# Varying a nanobody against a deazaflavin-dependent oxidoreductase

Our target was a deazaflavin-dependent oxidoreductase of the nitroreductase family, from Actinomycetes.

Target sequence: MAIAEDLDRATDSQWDWVAEHTRTYLGSGGTEGHENNGVRTLVLATTGRRTGTPRRTCLIYGTSGDEYVVVASKGGSEQDPAWFMNLEADPGVGVQVGTRRFTARARVASSAERPALWAQMVDIFPLYDDYAQKTDREIPIVLLTPLGGPR

Starting nanobody: DVQLVESGGGLVQPGGSLRLSCAASGRGVYLLIMGWFRQAPGKEREFIGAIVSITRKAYYAVSEKGRFTISRDNSKNTLYLQMNSLRPEDTAVYYCAATKYKHSPSDPGSYDYWGQGTLVTVSS

Folding the sequences together gives this model.
């Protein structure tokens, strides 16, 4: 079963407000939750690297060409978020953007492309700069490349 | 670097309404979570509710019975608390709180910025 088909059954984030937002998003078929207060979000499903079961969360995103851009900030934590570690182990991910659901391949932005992508993401959500100042790790930027048209 | 200033407190009769405001100012005034707490004399600080900047809905304490409504004007970085059907037990100092970081909204230890508070007195 494709990971995108698991979005409705995936385990929610441990943060109650993220889980509620995700349920509203998916429960409305993507007509609610996509954009609030000028900020757009997507739902991401990854394969849990320890359990092999689908996990989901909701993330602010930007775009670069046909790719979607997300930031593995974990609010400035010194540790990467679980979804990032999951997609490093298995880069096949499920994505919903608004009403569109699809499978994507995840990759970490290269050093050459990171500065422009970081600037774009800070313009969308300025707190990313605050989060970067809180940690010594370089916060990864991930690109999600759709693997086909909608069906 | 962020300052929170509450206003709108005062004396009100039972059954009345008040609207509290909390204005956020300072360099880098982007706040992920803003919330309301209150503290009656001799009691612990009590969570009322909060708004996360990227969500549509306010999140209220489990004990909240629907008399209070929280809203946020992101263009002015202002949080509001509309209180209706006020009772003497609502008498307390009401505090605005905020954080830039991802936390549980109900945990007062998760908030980095606090206002000085505004007193609400509900009495005949």
């Amino acid at each position: 079963m494709a990971i995108a088909e698991d979005l409705d059954r995936a385990t929610d984030s441990q943060w109650d407000w993220v889980a509620e937002h995700t349920r509203t998003y998916l429960g409305s078929g993507g007509t609610e939750g996509h954009e609030n207060n000028g900020v757009r979000t997507l739902v991401l499903a990854t394969t849990g690297r320890r359990t092999g079961t689908p996990r989901r969360t909701c993330l602010i995103y930007g775009t670069s060409g046909d790719e979607y851009v997300v930031v593995a900030s974990k609010g400035g934590s010194e540790q990467d978020p679980a979804w990032f570690m999951n997609l490093e182990a298995d880069p096949g991910v499920g994505v919903q953007v608004g009403t569109r659901r699809f499978t994507a391949r995840a990759r970490v932005a290269s050093s050459a492309e990171r500065p422009a992508l970081w600037a774009q993401m800070v313009d969308i959500f300025p707190l990313y700069d605050d989060y970067a100042q809180k940690t010594d790790r370089e916060i990864p930027i991930v690109l999600l490349t759709p693997l086909g048209g909608p069906r | 670097d962020v300052q929170l200033v509450e206003s709108g407190g005062g004396l009100v009769q039972p059954g009345g309404s008040l609207r509290l405001s909390c204005a956020a100012s300072g360099r880098g005034v982007y706040l992920l979570i803003m919330g309301w707490f209150r503290q009656a004399p001799g009691k612990e600080r009590e969570f009322i509710g909060a708004i996360v900047s990227i969500t549509r809905k306010a999140y209220y304490a489990v004990s909240e019975k629907g008399r209070f409504t929280i809203s946020r004007d992101n263009s002015k970085n202002t949080l509001y608390l509309q209180m209706n059907s006020l009772r003497p037990e609502d008498t307390a100092v009401y505090y605005c709180a905020a954080t830039k970081y991802k936390h549980s909204p109900s945990d007062p230890g998760s908030y980095d910025y606090w206002g000085q508070g505004t007193l609400v007195t509900v009495s005949s």

Every structure and outcome here was computed rather than measured, with each mutation's effect inferred from a predicted complex.

## CDR2 and the target's N36–N37 loop

Round 1 combined S53P and R56G in the binder's CDR2 with S110A in CDR3. S53 had a backbone hydrogen bond with target N37, R56 lay against target N36, and S110 had no steady partner. Predicted engagement of the target by this variant waned sharply. No reliable pose emerged, so the starting design remained the baseline. Proline restricts a backbone and glycine loosens it, so together they may have distorted CDR2.

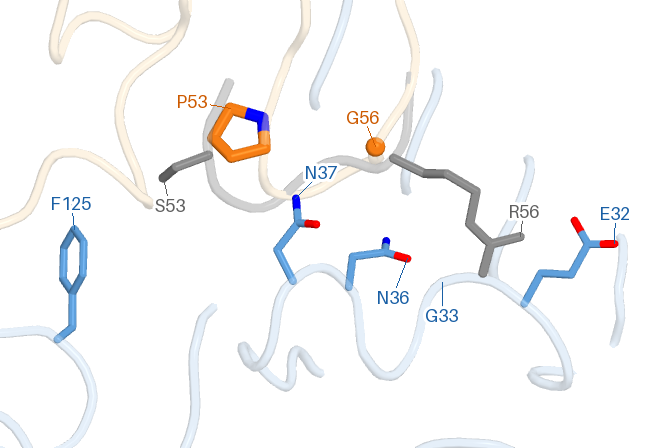
S53P and R56G near target N36 and N37, with old side chains in gray, new ones in orange and target residues in blue. Dashes in these pictures mark polar contacts in a single prediction; some don't hold up in repeat predictions, and the text doesn't count them.

Round 2 put a mutation in each binder loop: L31H, S53I and S104D. Besides the bond from S53 to target N37, L31 had grazed target L127, and S104 target W15. Applied to this binder, the trio was predicted to be highly detrimental to binding. The variant could not be placed with confidence, and no single mutation could be blamed.

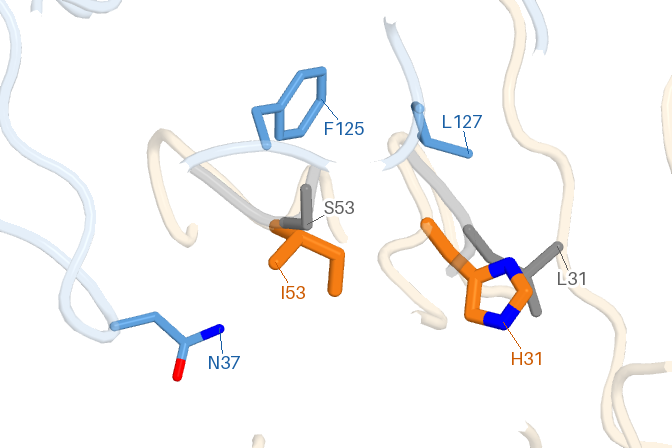
S53I and L31H beside target N37, F125 and L127.

Round 3 repeated S53P and R56G, facing target N37 and N36, and added H103G in CDR3, where the histidine had brushed target W15 and W17. Per the model, binding moved steeply downward from the baseline. Again the pose was uncertain. The pair shared with round 1 was the natural suspect, though it was never tested alone.

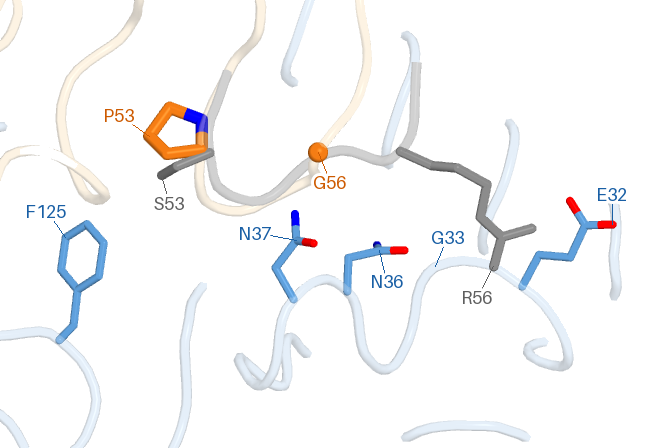
S53P and R56G laid onto the earlier design's pose, near target N36 and N37.

## Around the target's W17

Round 4 made one mutation, K102Y, in CDR3, where the lysine had rested on target W15 and W17. For the binder carrying K102Y, the predicted association was favored over the baseline, and the mutation was carried forward. The tyrosine kept both tryptophans and also reached target V18, G75 and Y131. Elsewhere, binder I54 met target F125, binder K57 packed against target E20, and binder H103 gained a backbone hydrogen bond with target W17. A broad ring probably suited this largely aromatic patch better than a flexible, charged chain.

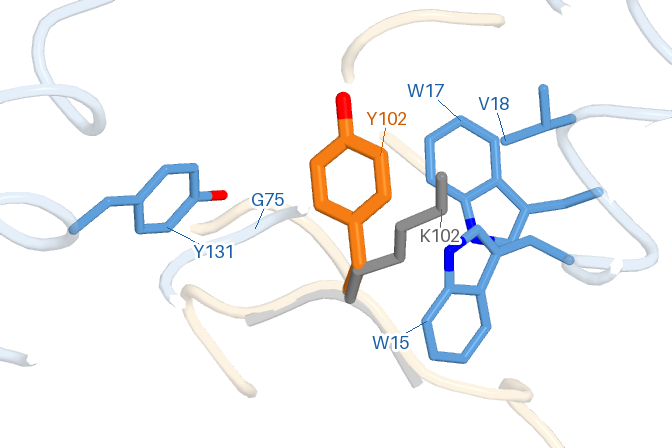
K102Y among target W15, W17, V18, G75 and Y131.

Round 5 brought T55A and Y59W in CDR2, with H103Y in CDR3. All three original residues had contacted target W17, with T55 also touching target H21 and Y59 target E20. Following these mutations, the modelled complex showed impaired binding. Binder A55 only skimmed target H21 and N36, W59 exchanged target W17 for D16, and Y103 lacked the backbone bond. A loosened hold on target W17 was a plausible common thread.

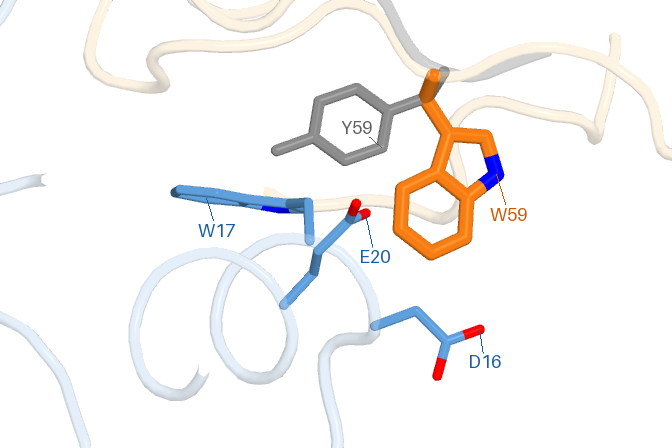
Y59W beside target D16, W17 and E20.

Round 6 tried T55L alone, replacing the threonine that sat against target W17 and H21. Predicted engagement by the T55L variant waned. Leucine kept both contacts, but binder K57 lost its salt bridge with target E20, and binder Y59 left target W17 for D16. The bulkier side chain may have nudged CDR2 out of position.

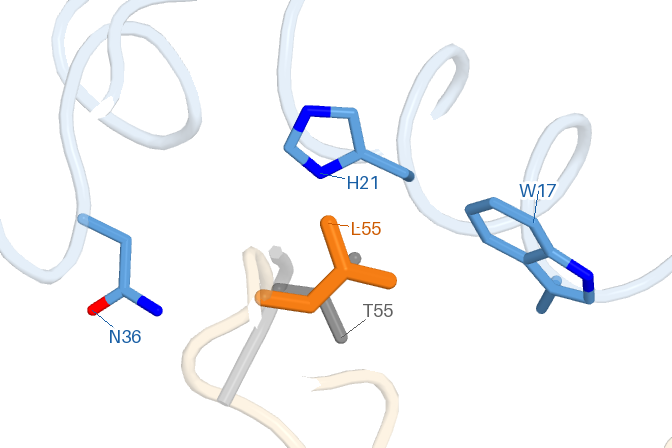
T55L beside target W17, H21 and N36.

Round 7 tested Y102I, at the CDR3 tyrosine spanning target W15, W17, V18, G75 and Y131. This mutation was predicted to be strongly detrimental to binding. Isoleucine no longer reached target V18 or Y131, and the salt bridge from binder K57 to target E20 disappeared. Hydrophobicity alone was apparently insufficient here, and the ring's reach and flat shape seemed to matter.

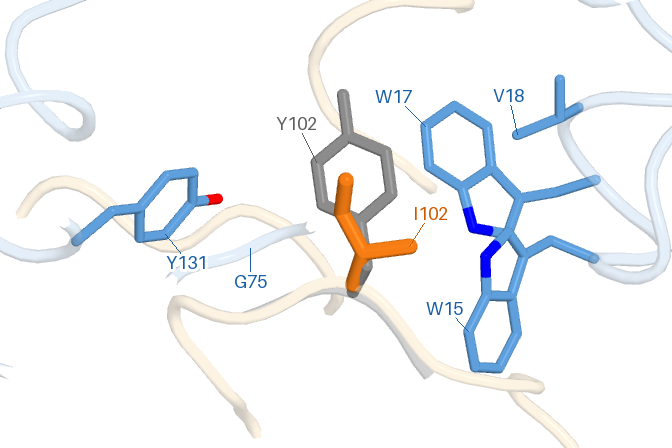
Y102I among target W15, W17, V18, G75 and Y131.

Round 8 introduced V52D in CDR2, where the valine had leaned on target W17. Per the model, binding fell far below the baseline. There was no trustworthy pose to inspect, but the likely cost was stripping water from a carboxylate to press it against a largely nonpolar ring.

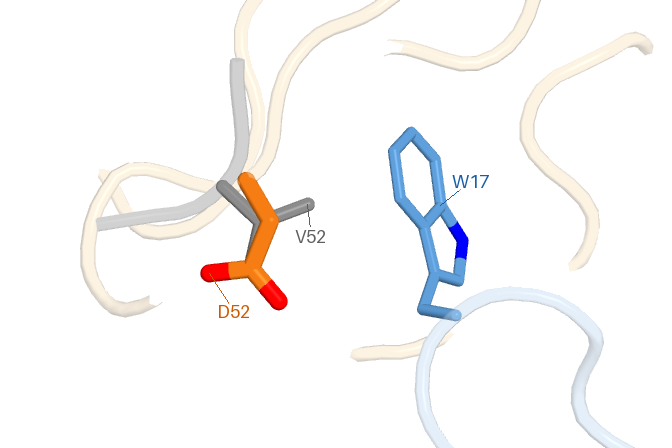
V52D beside target W17.

## CDR3 and its neighbors

Round 9 took H103G by itself. In the baseline, this CDR3 histidine had a backbone hydrogen bond with target W17. For the binder carrying H103G, the computed association was favored, and the mutation joined K102Y in the baseline. The backbone bond survived and no new contact appeared, so the contacts did not explain the gain. Perhaps glycine let the loop turn with less strain. Notice that this same mutation had been part of round 3, where its companions, or the absence of K102Y, could have hidden its value.

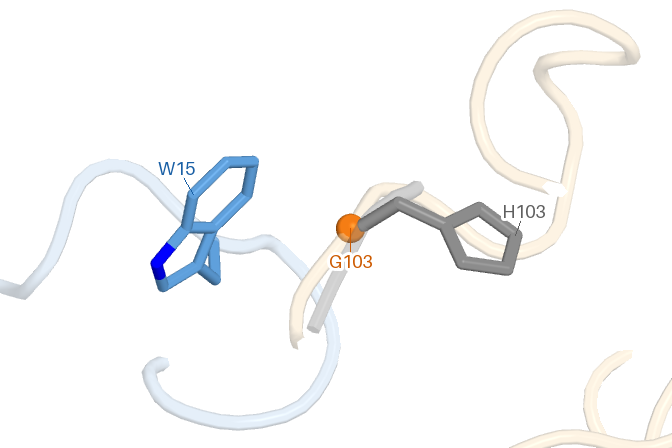
H103G near target W15.

Round 10 combined T99S, G109D and S110A, at CDR3 positions with no consistent target contact. Following these mutations, the modelled complex showed severely impaired binding. The binder had no dependable placement, and lost side-chain contacts offered no explanation. One or more of these residues may have supported the shape of the loop.

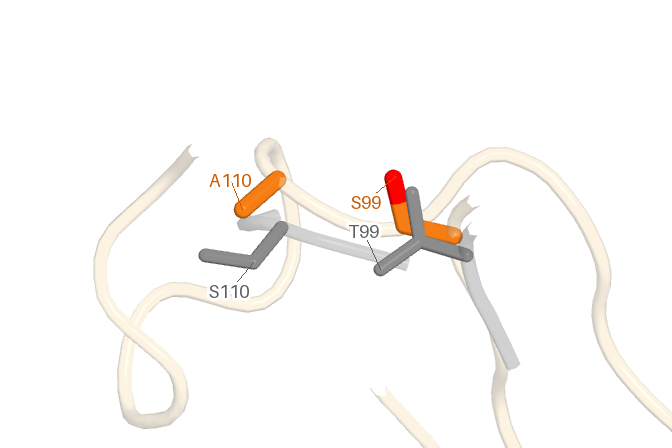
T99S and S110A, with no target residue close enough to be drawn.

Round 11 tested G103M, at the binder glycine whose backbone bonded to target W17. Predicted engagement by the G103M variant weakened. Methionine kept that bond, just as histidine had. Since both ranked below glycine, the position probably benefited from flexibility or from having no side chain to accommodate.

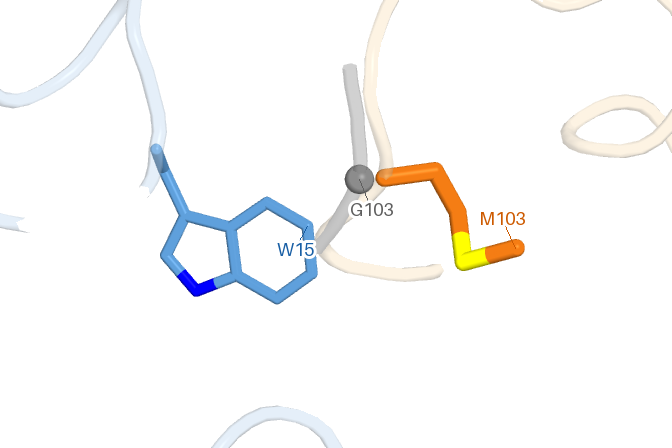
G103M near target W15.

Round 12 joined Y59F in CDR2 to Y101N and S104K in CDR3. Y59 had contacted target W17 and E20, Y101 had lain against target Y131 and K134, and S104 had grazed target W15 and D16. Applied together, these were predicted to be very detrimental to binding. The pose was unresolved. Losing the ring at binder position 101 was one possible cause, inseparable here from the other two changes.

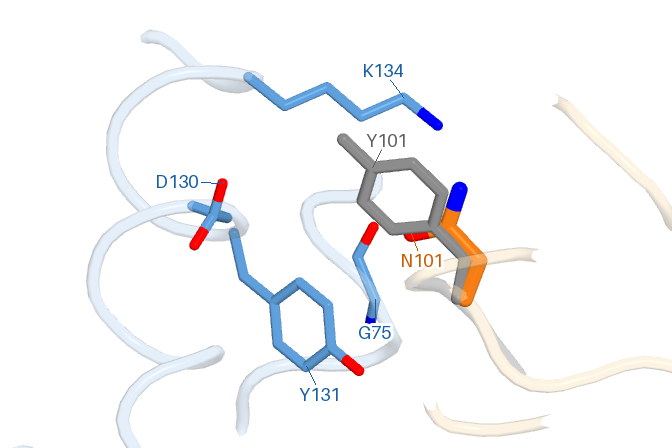
Y101N laid onto the earlier design's pose, near target D130, Y131 and K134.

Round 13 combined R56M in CDR2 with Y101F and P105T in CDR3. R56 had touched target N36 and N37, Y101 target Y131 and K134, and P105 target W17. Per the model, binding moved upward, and all three mutations entered the baseline. Binder M56 stayed on target N37, and F101 kept both partners, suggesting that the hydroxyl was dispensable. Binder T105 retained target W17 and added packing and hydrogen bonds with target D16, including one through the backbone. Unlike proline, threonine offers both an amide hydrogen and a hydroxyl, which could explain the gain, although no variant isolated it.

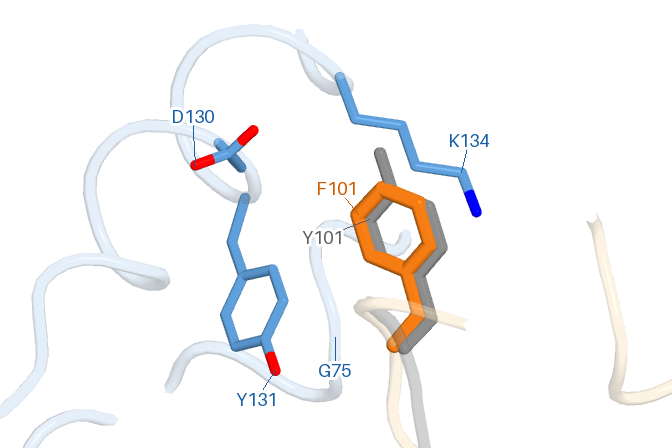
Y101F beside target D130, Y131 and K134.

## Around the target's F125 and L127

Round 14 brought Y30N in CDR1, with K100A and S104N in CDR3. Y30 had covered target P126 and L127, while S104 sat lightly by target W15 and D16. K100 had touched target L127, formed a salt bridge with D130 and shared a backbone hydrogen bond with Y131. For this variant, the predicted association was strongly disfavored relative to the baseline.

The pose shifted and the salt bridge vanished. Binder I54 left target W17 and F125, and binder F101 left target Y131. New contacts, including a salt bridge from binder R27 to target D129, did not compensate. Binder Y30, K100 or both may have held the nanobody in register.

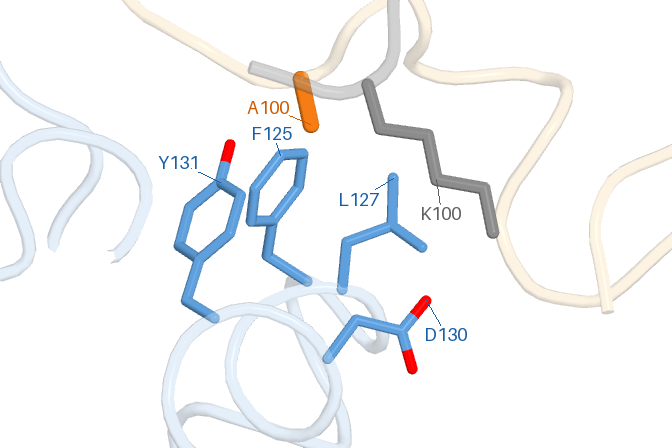
K100A beside target F125, L127, D130 and Y131.

Round 15 tested I54W in CDR2, where the isoleucine had nestled among target W17, I60 and F125. Following I54W, the modelled complex showed impaired binding. Tryptophan kept those partners and added target H21, V39, T41 and C58, while binder T105 stopped packing against target D16. The large ring may have overfilled the site, so that touching more of the target came at the expense of fit.

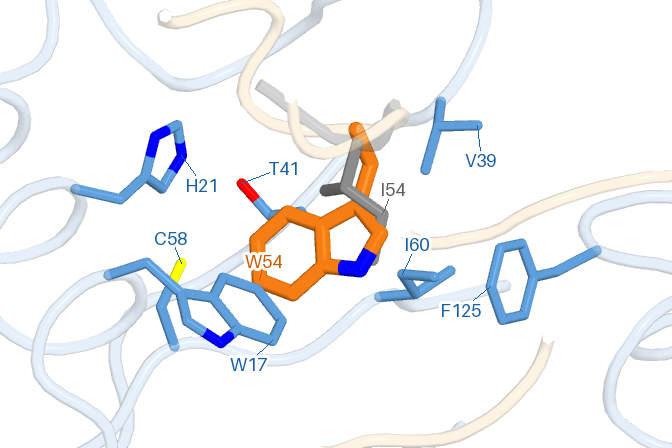
I54W among target W17, H21, V39, T41, C58, I60 and F125.

## The interface as a whole

The best design came from round 13. It carried R56M, Y101F, K102Y, H103G and P105T, and its predicted binding was far better than that of the start.

Final sequence: DVQLVESGGGLVQPGGSLRLSCAASGRGVYLLIMGWFRQAPGKEREFIGAIVSITMKAYYAVSEKGRFTISRDNSKNTLYLQMNSLRPEDTAVYYCAATKFYGSTSDPGSYDYWGQGTLVTVSS

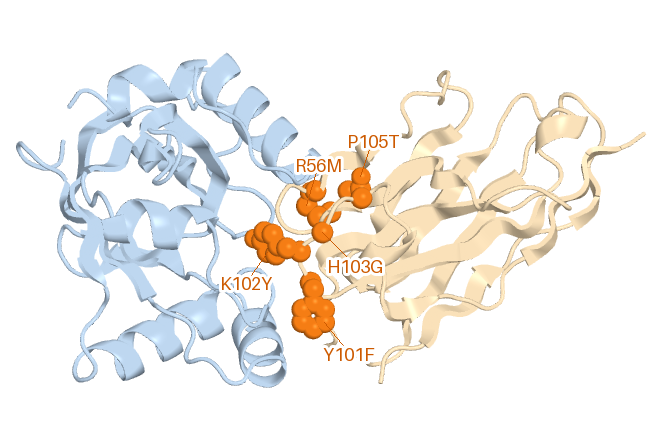
The whole final complex, with the target in pale blue, the binder in pale orange and side chains that differ from the start as orange spheres.

So what did this target want from a binder? The predictions favored surrounding target W17 with compact, uncharged side chains at binder V52, I54 and T55, and aromatic ones at Y59 and Y102, the latter reaching across to target Y131. They favored glycine at binder position 103 and, less certainly, a hydrogen-bonding threonine at 105 facing target D16. Along the target's P126–K134 stretch, the preferred design had rings at binder positions 30 and 101, and a lysine at 100 paired with target D130.

On the binder, the predictions argued against aspartate at 52, extra bulk at 54, 55 or 103, and giving up the ring at 102. With the caution due to grouped mutations, they also favored keeping S53 and leaving T99, G109 and S110 undisturbed.